# Reading Mutations at a Nanobody Interface with a Phage Tail Protein

The starting design was a 123-residue nanobody modelled against a phage tail protein from Nocardia, possibly a single domain of it. All structures and binding outcomes described here came from computation, and none was measured.

Target sequence: MQIQDKTDTRTFAIDLGEFRAEMVQDVMGISQPSEGTLGEVQITRGLDRSKAFTDWIECALVDGGVDSPRQDITITVMNAEEKPLQRFRLLRAFPTSWTEPSFDADNTEPARECVTVAYEEMRFER

Starting nanobody: EVQLVESGGGVVQPGRSLRLSCAASGFTLRKYVMHWVRQAPGKGLEWIGNIYIIGITNYNPSLKSLVTISRDDSTNTLYLQMNSLRAEDTAIYYCARRAIGFSGYDIGNFDYWGKGTLVTVSS

In silico complex, binder last:
Amino acid sequence: MQIQDKTDTRTFAIDLGEFRAEMVQDVMGISQPSEGTLGEVQITRGLDRSKAFTDWIECALVDGGVDSPRQDITITVMNAEEKPLQRFRLLRAFPTSWTEPSFDADNTEPARECVTVAYEEMRFER
Amino acid sequence: EVQLVESGGGVVQPGRSLRLSCAASGFTLRKYVMHWVRQAPGKGLEWIGNIYIIGITNYNPSLKSLVTISRDDSTNTLYLQMNSLRAEDTAIYYCARRAIGFSGYDIGNFDYWGKGTLVTVSS
């Protein structure tokens, strides 16, 4: 018996520069920004929160940004077998807000940590 | 108590420059994404630009060459520098704070607003 997975189950990988930092639960709002403006994306982190991603967020939002936290990041959309479906490169990206997880009374899932990231340009990659 | 108080408005001649101030109290300005918005008489709200926590600025493309946003962390004050003012720049100018966890430039995402300061550009 063969089972073919046709569901819309997706996972997302976040690379900071060339370094695979973390698998995240959801990514919302990727777009090509209007000329002269910045785009923003919301990232919902899962339970396996990496030190590298946390350090990047803290550099931008807690430590005051003495060194610029801007870097290229790559978001890779994967299917349930972790096969890449689509890649987005976000140029000169930086964290802009960080919301601690909270439980919602109507939420049937664990509370999730959300991070908003701004970027200058989005490029599709293979 | 969170407060935002704009100042520096008034009557100014066309072609002049003007700097508006927004004094923040009850929170640390630099820990939030801060925005400037204006409303001309009889018009809707127009987004001018924002300054991110790390100091990067982002502007409405139609206004980009005319405005500069900055802040002074030591005085907890946000600034809007406007150059080469024109009659169409007559408006009430507001500073606003974006709620944490929101994205984009939609005014519905701003949790605190100042009272506004009126700028009138006339000869």

Residues are numbered sequentially along each chain, not by an antibody scheme.

The nanobody sat on the target mainly through its second and third binding loops, CDR2 and CDR3. In CDR2, Tyr52 lay across the target's strands, Ile53, Ile54 and Ile56 covered a largely nonpolar patch that included target Leu61 and Phe94, and Asn58 met the target loop at Thr37 and Leu38. CDR3 gathered around target Glu40 and Gln42, while Arg30 in CDR1 reached target Gly64.

Each variant was made from, and compared with, the best design so far, called the template.

## 1. Tyr52→Phe and Asn58→Glu

Introducing Tyr52→Phe and Asn58→Glu into CDR2 was predicted to lower binding sharply. Tyr52 had hydrogen-bonded to target Glu40, and Asn58 to the backbone of target Leu38. The variant could not be placed reliably on the target. Phenylalanine lacks the hydroxyl, and glutamate brings negative charge toward an acidic residue, so either mutation could have been responsible.

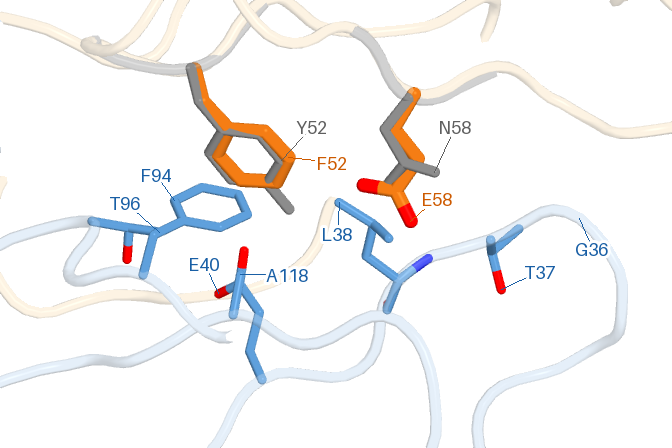
Tyr52→Phe and Asn58→Glu laid onto the earlier design's pose, with old side chains gray, new ones orange, and target residues including Leu38, Glu40 and Phe94 blue. Each close-up shows one of several predicted models, with close polar atoms joined by dashes; only those that persist from model to model count as bonds in the text.

## 2. Asn58→Ala

The Asn58→Ala variant was assessed, and the computed verdict was strongly beneficial. Alanine still touched target Thr37 but gave up both the packing and the hydrogen bond with target Leu38. Elsewhere, binder Trp47 gained contact with target Thr37, binder Tyr59 formed a backbone-to-backbone hydrogen bond with target Gly36, and the backbone of binder Gly101 bonded to target Ser97.

The smaller side chain probably let the target loop settle against the nanobody, repaying the lost bond. This variant became the template.

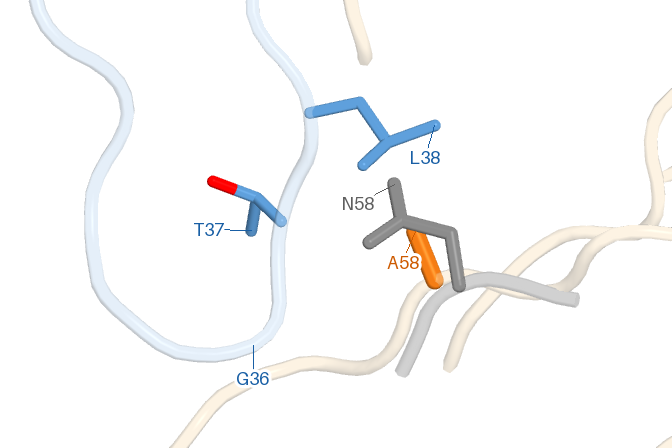
Asn58→Ala beside target Gly36, Thr37 and Leu38.

## 3. Ile54→Pro

Due to Ile54→Pro, the modelled interaction was severely undermined. In the template, this CDR2 isoleucine rested against target Ala60, Pro69, Arg70 and Phe94, whereas the proline variant had no dependable binding geometry. Proline offers less nonpolar reach and restricts the backbone, so it may have both shrunk the contact and distorted the loop.

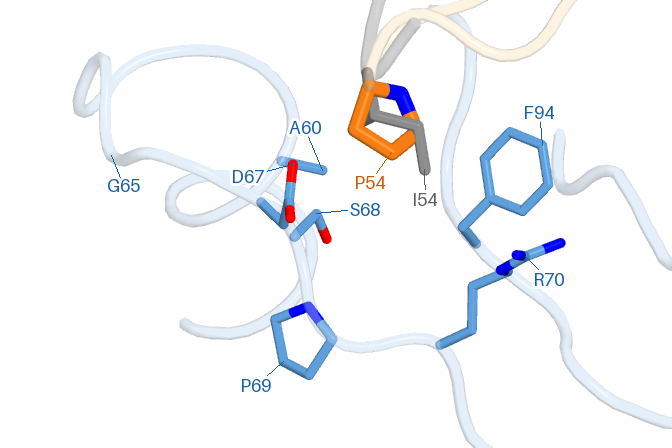
Ile54→Pro with target Ala60, Pro69, Arg70 and Phe94.

## 4. Arg98→Asn

Arg98→Asn was expected to weaken the complex greatly. Arg98, in CDR3, had formed a salt bridge with target Glu40. Asparagine is neutral and much shorter, so it cannot supply that charge pairing, which may explain why no credible complex emerged.

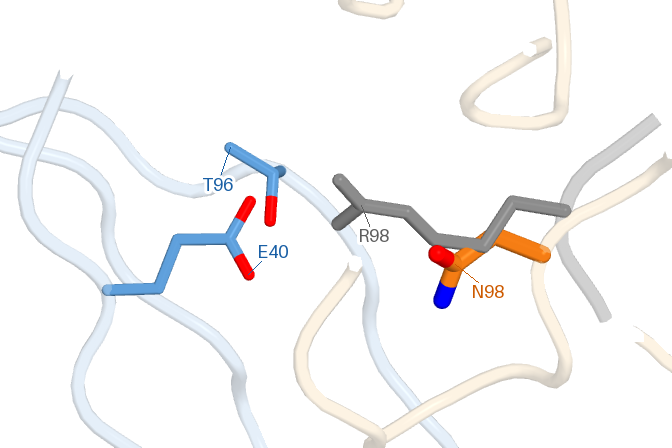
Arg98→Asn near target Glu40 and Thr96.

## 5. Arg30→Tyr

For Arg30→Tyr, the predicted binding verdict was strongly unfavorable. This CDR1 arginine only grazed target Gly64 in the template, yet with tyrosine the nanobody's placement became uncertain. So slight a contact did not explain so large a loss.

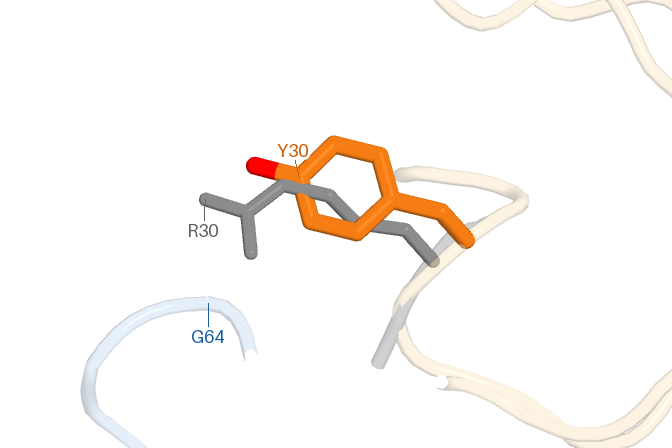
Arg30→Tyr beside target Gly64.

## 6. Tyr105→Thr

In the model, the Tyr105→Thr variant looked like a worse binder than the template. Tyr105 in CDR3 had leaned on target Thr37 and hydrogen-bonded to the backbone of target Leu38, while threonine made no lasting contact. Both residues carry a hydroxyl, but threonine was probably too short to reach the target loop.

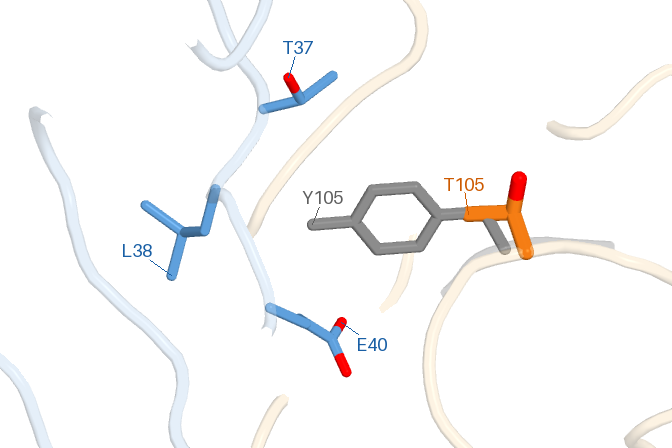
Tyr105→Thr with target Thr37, Leu38 and Glu40.

## 7. Ile56→Lys

Introducing Ile56→Lys was predicted to reduce binding substantially. Ile56 in CDR2 had packed against target Arg70 and Phe94, and the lysine variant yielded no trustworthy pose. A flexible, positively charged side chain was probably a poor substitute for compact nonpolar packing, especially beside an arginine.

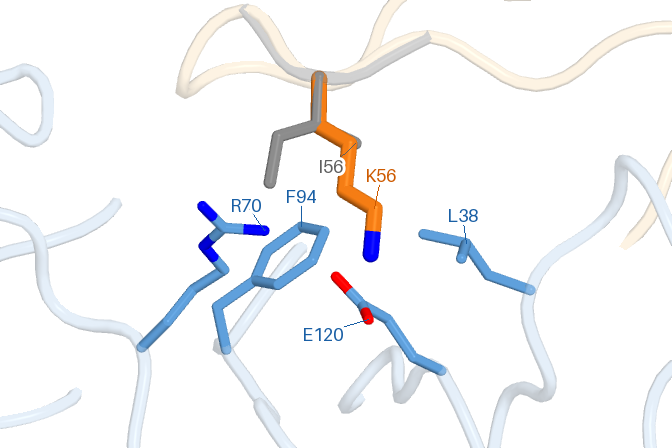
Ile56→Lys laid onto the earlier design's pose, with target Leu38, Arg70, Phe94 and Glu120.

## 8. Ile56→Tyr

When Ile56→Tyr was evaluated, the computed verdict was highly detrimental. The fit against target Arg70 and Phe94 again gave way to an uncertain placement. Tyrosine is uncharged, so charge alone could not account for both results at this position. Lysine and tyrosine are both longer and more polar than isoleucine, suggesting a preference for a compact hydrophobic residue.

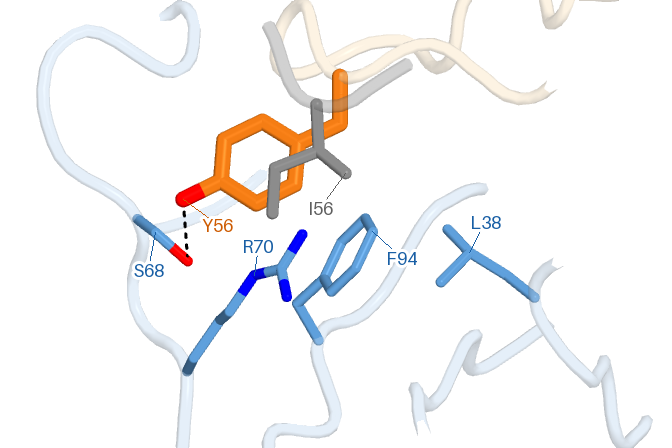
Ile56→Tyr among target Leu38, Ser68, Arg70 and Phe94.

## 9. Ser103→Arg and Tyr105→Asn

With Ser103→Arg and Tyr105→Asn together in CDR3, the predicted interaction was badly undermined. Ser103 had touched target Glu40 and Gln42, and Tyr105 had engaged target Thr37 and Leu38. No reliable structure of the new complex was obtained. Arginine may have crowded the target strand, or asparagine may have fallen short of the loop, but the two effects could not be separated.

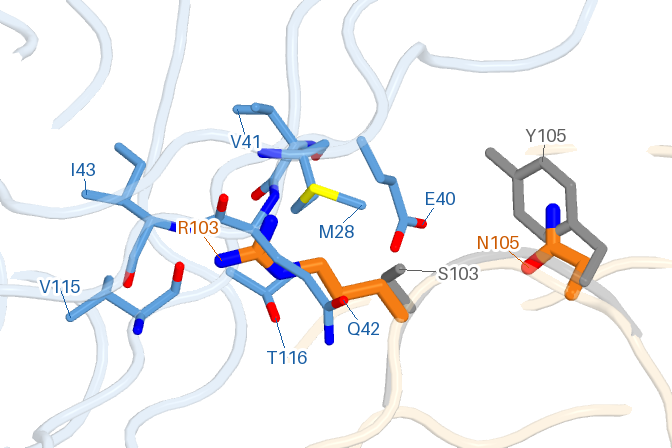
Ser103→Arg and Tyr105→Asn laid onto the earlier design's pose, with target Glu40, Val41, Gln42 and Thr116.

## 10. Tyr105→Pro

Tyr105→Pro was expected to leave the complex much weaker. Like threonine, proline kept none of the tyrosine's hold on target Thr37 and Leu38. This time the losses spread to CDR2, where binder Ile54 parted from target Arg70 and binder Ala58 from target Thr37. A constrained CDR3 backbone may have shifted how the whole nanobody sat.

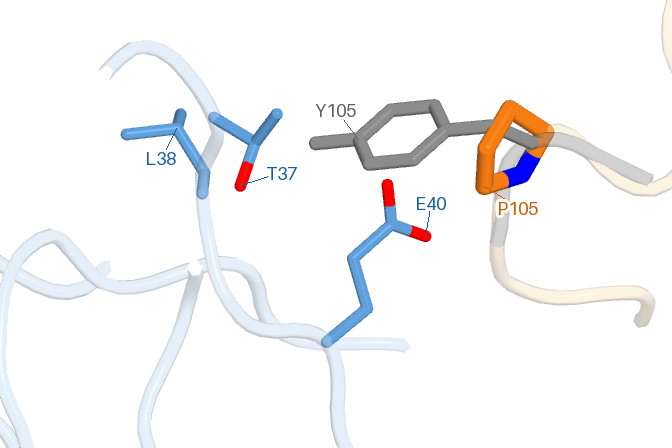
Tyr105→Pro with target Thr37, Leu38 and Glu40.

## 11. Tyr52→Met

For Tyr52→Met, the modelled verdict on binding was very unfavorable. The tyrosine had contacted target Leu38, Glu40, Phe94, Thr96 and Ala118, with a hydrogen bond to Glu40, and its replacement left no convincing pose. Methionine is hydrophobic but has neither a flat ring nor a hydroxyl, so nonpolar character alone appeared insufficient here.

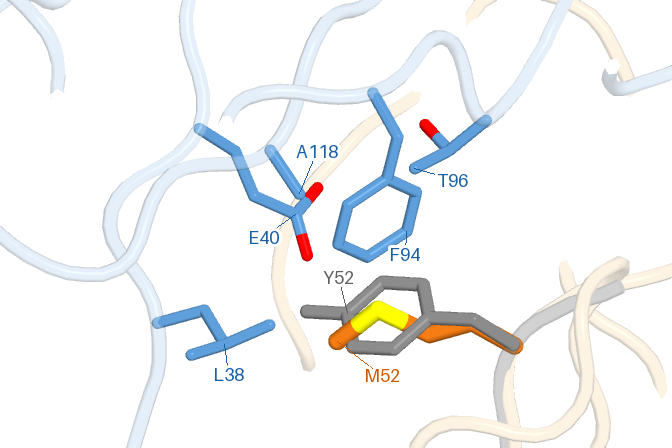
Tyr52→Met laid onto the earlier design's pose, with target Leu38, Glu40, Phe94, Thr96 and Ala118.

## 12. Tyr52→Trp and Gly101→Asn

The variant carrying Tyr52→Trp and Gly101→Asn looked like a far worse binder than the template in the prediction. Tyr52 had fitted among target Leu38, Glu40 and Phe94, and the backbone of Gly101 in CDR3 had hydrogen-bonded to target Gln42 and Ser97. The new contacts could not be established. Tryptophan may have been too bulky, or the loop may have needed glycine's flexibility, but neither mutation was tested alone.

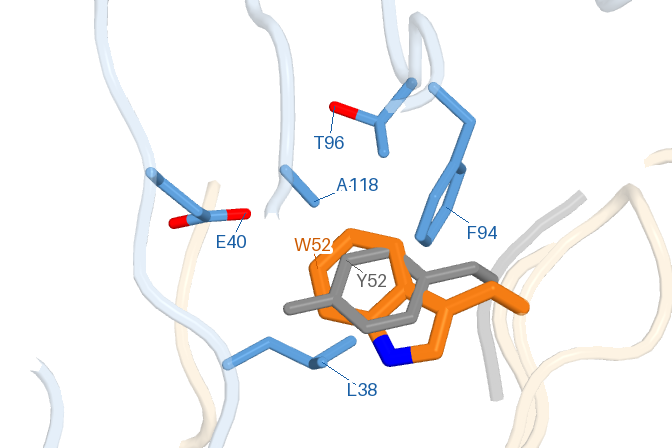
Tyr52→Trp among target Leu38, Glu40, Phe94, Thr96 and Ala118.

## 13. Ala58→Gln

Introducing Ala58→Gln was predicted to lower binding steeply. Glutamine restored the hydrogen bond to the backbone of target Leu38, and binder Ile100 picked up target Thr99. However, binder Trp47 lost target Thr37, binder Tyr59 lost its bond to target Gly36, and binder Ile54 lost target Arg70.

With either asparagine or glutamine at binder position 58, the direct hydrogen bond was present and the nanobody's Trp47 and Tyr59 contacts were absent. A larger side chain apparently bought one bond at the cost of the surrounding fit.

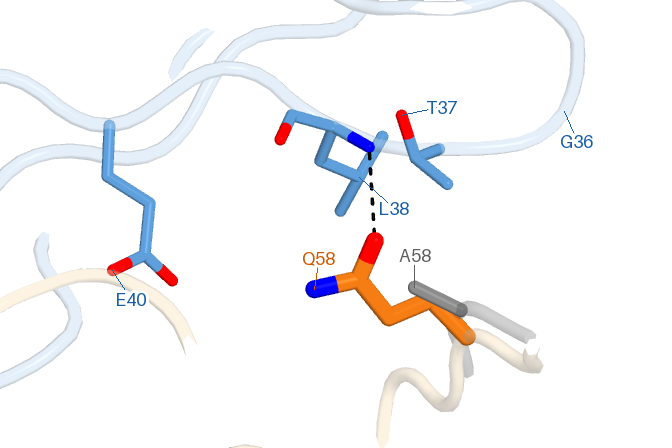
Ala58→Gln beside target Gly36, Thr37, Leu38 and Glu40.

## 14. Ala99→Pro and Ser103→Ile

Ala99→Pro and Ser103→Ile were assessed together, and the computed verdict was beneficial. At CDR3 position 99, neither alanine nor proline touched the target consistently. At position 103, isoleucine kept serine's contacts with target Glu40 and Gln42 and extended to target Val41 and Thr116.

Broader packing on the strands was a plausible cause, although this pair could not exclude an effect of proline on loop shape. Both mutations joined Ala58 in the new template.

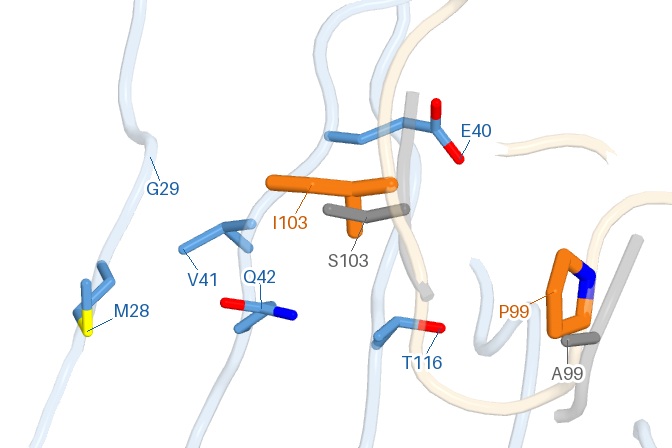
Ser103→Ile and Ala99→Pro, with target Glu40, Val41, Gln42 and Thr116.

## 15. Ile103→Ser

Due to Ile103→Ser, with Pro99 retained, the modelled interaction was heavily undermined. Serine still met target Glu40 and Gln42 but no longer reached target Val41 or Thr116. This reversal isolated binder position 103: Pro99 did not sustain the gain without isoleucine, whose branched nonpolar side chain probably covered surface that serine left exposed.

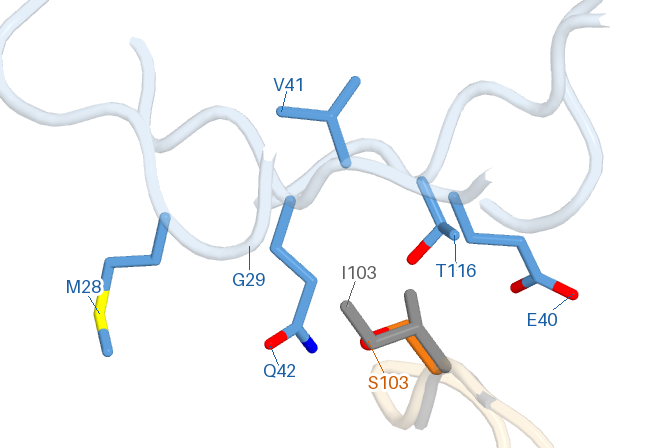
Ile103→Ser with target Met28, Glu40, Val41, Gln42 and Thr116.

## 16. Ile54→Pro and Ile103→Ser

Combining Ile54→Pro with Ile103→Ser was expected to weaken the complex drastically. In this template, binder Ile54 lay against target Ala60 and Phe94, and binder Ile103 against target Glu40, Val41, Gln42 and Thr116. Without them, no well-defined pose remained. Each mutation had already been unfavorable separately, so both probably contributed, and the template was kept.

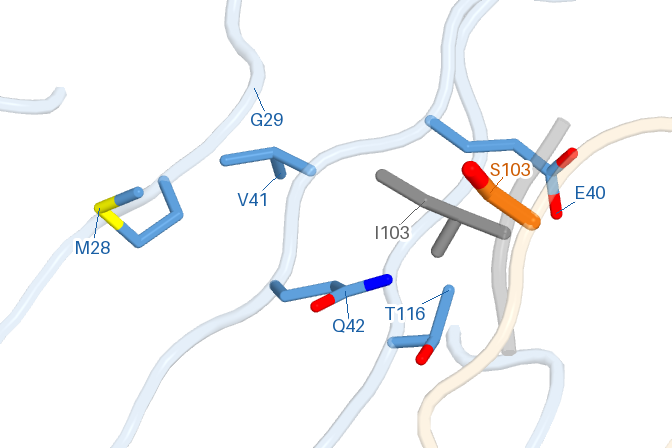
Ile103→Ser near target Glu40, Val41, Gln42 and Thr116.

## The resulting design and what the target favors

The best design overall was variant 14, carrying Asn58→Ala, Ala99→Pro and Ser103→Ile. It was predicted to bind far better than the starting nanobody, and its interface was modelled with confidence.

Final nanobody: EVQLVESGGGVVQPGRSLRLSCAASGFTLRKYVMHWVRQAPGKGLEWIGNIYIIGITAYNPSLKSLVTISRDDSTNTLYLQMNSLRAEDTAIYYCARRPIGFIGYDIGNFDYWGKGTLVTVSS

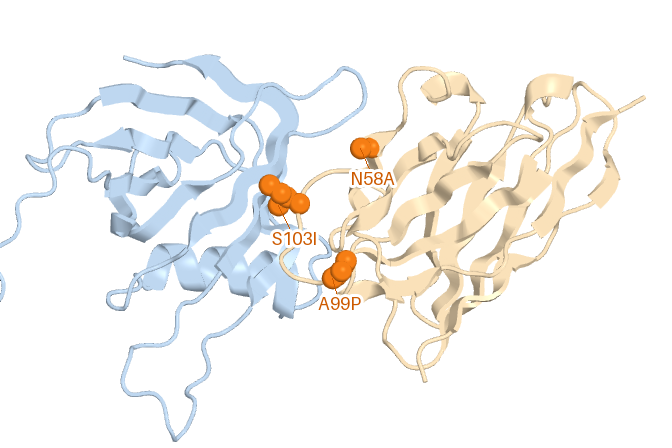
The whole final complex, with the target pale blue, the binder pale orange, and the side chains of binder Ala58, Pro99 and Ile103 as orange spheres.

The predictions favored a nanobody that combined nonpolar packing around target Phe94 with polar partners for target Glu40. In CDR2, that meant tyrosine at position 52 and isoleucines at 54 and 56. Tyr52 kept its packing in the final model without the hydrogen bond to target Glu40, so the value of its hydroxyl remained unsettled. At binder position 58, a small alanine was preferred beside the target loop.

In CDR3, the predictions favored Arg98 for its salt bridge, Ile103 for its spread over the strands, and Tyr105 for its reach to target Thr37 and Leu38. Binder Gly101 and Gly104 supplied backbone hydrogen bonds, though neither was varied alone.

The changes to avoid in the binder, by these predictions, were proline at 54 or 105, methionine at 52, longer and more polar residues at 56, amide side chains at 58, and short polar residues at 98, 103 or 105. Arg30 was also favored over tyrosine, even though its small footprint on the target gave little warning that it mattered.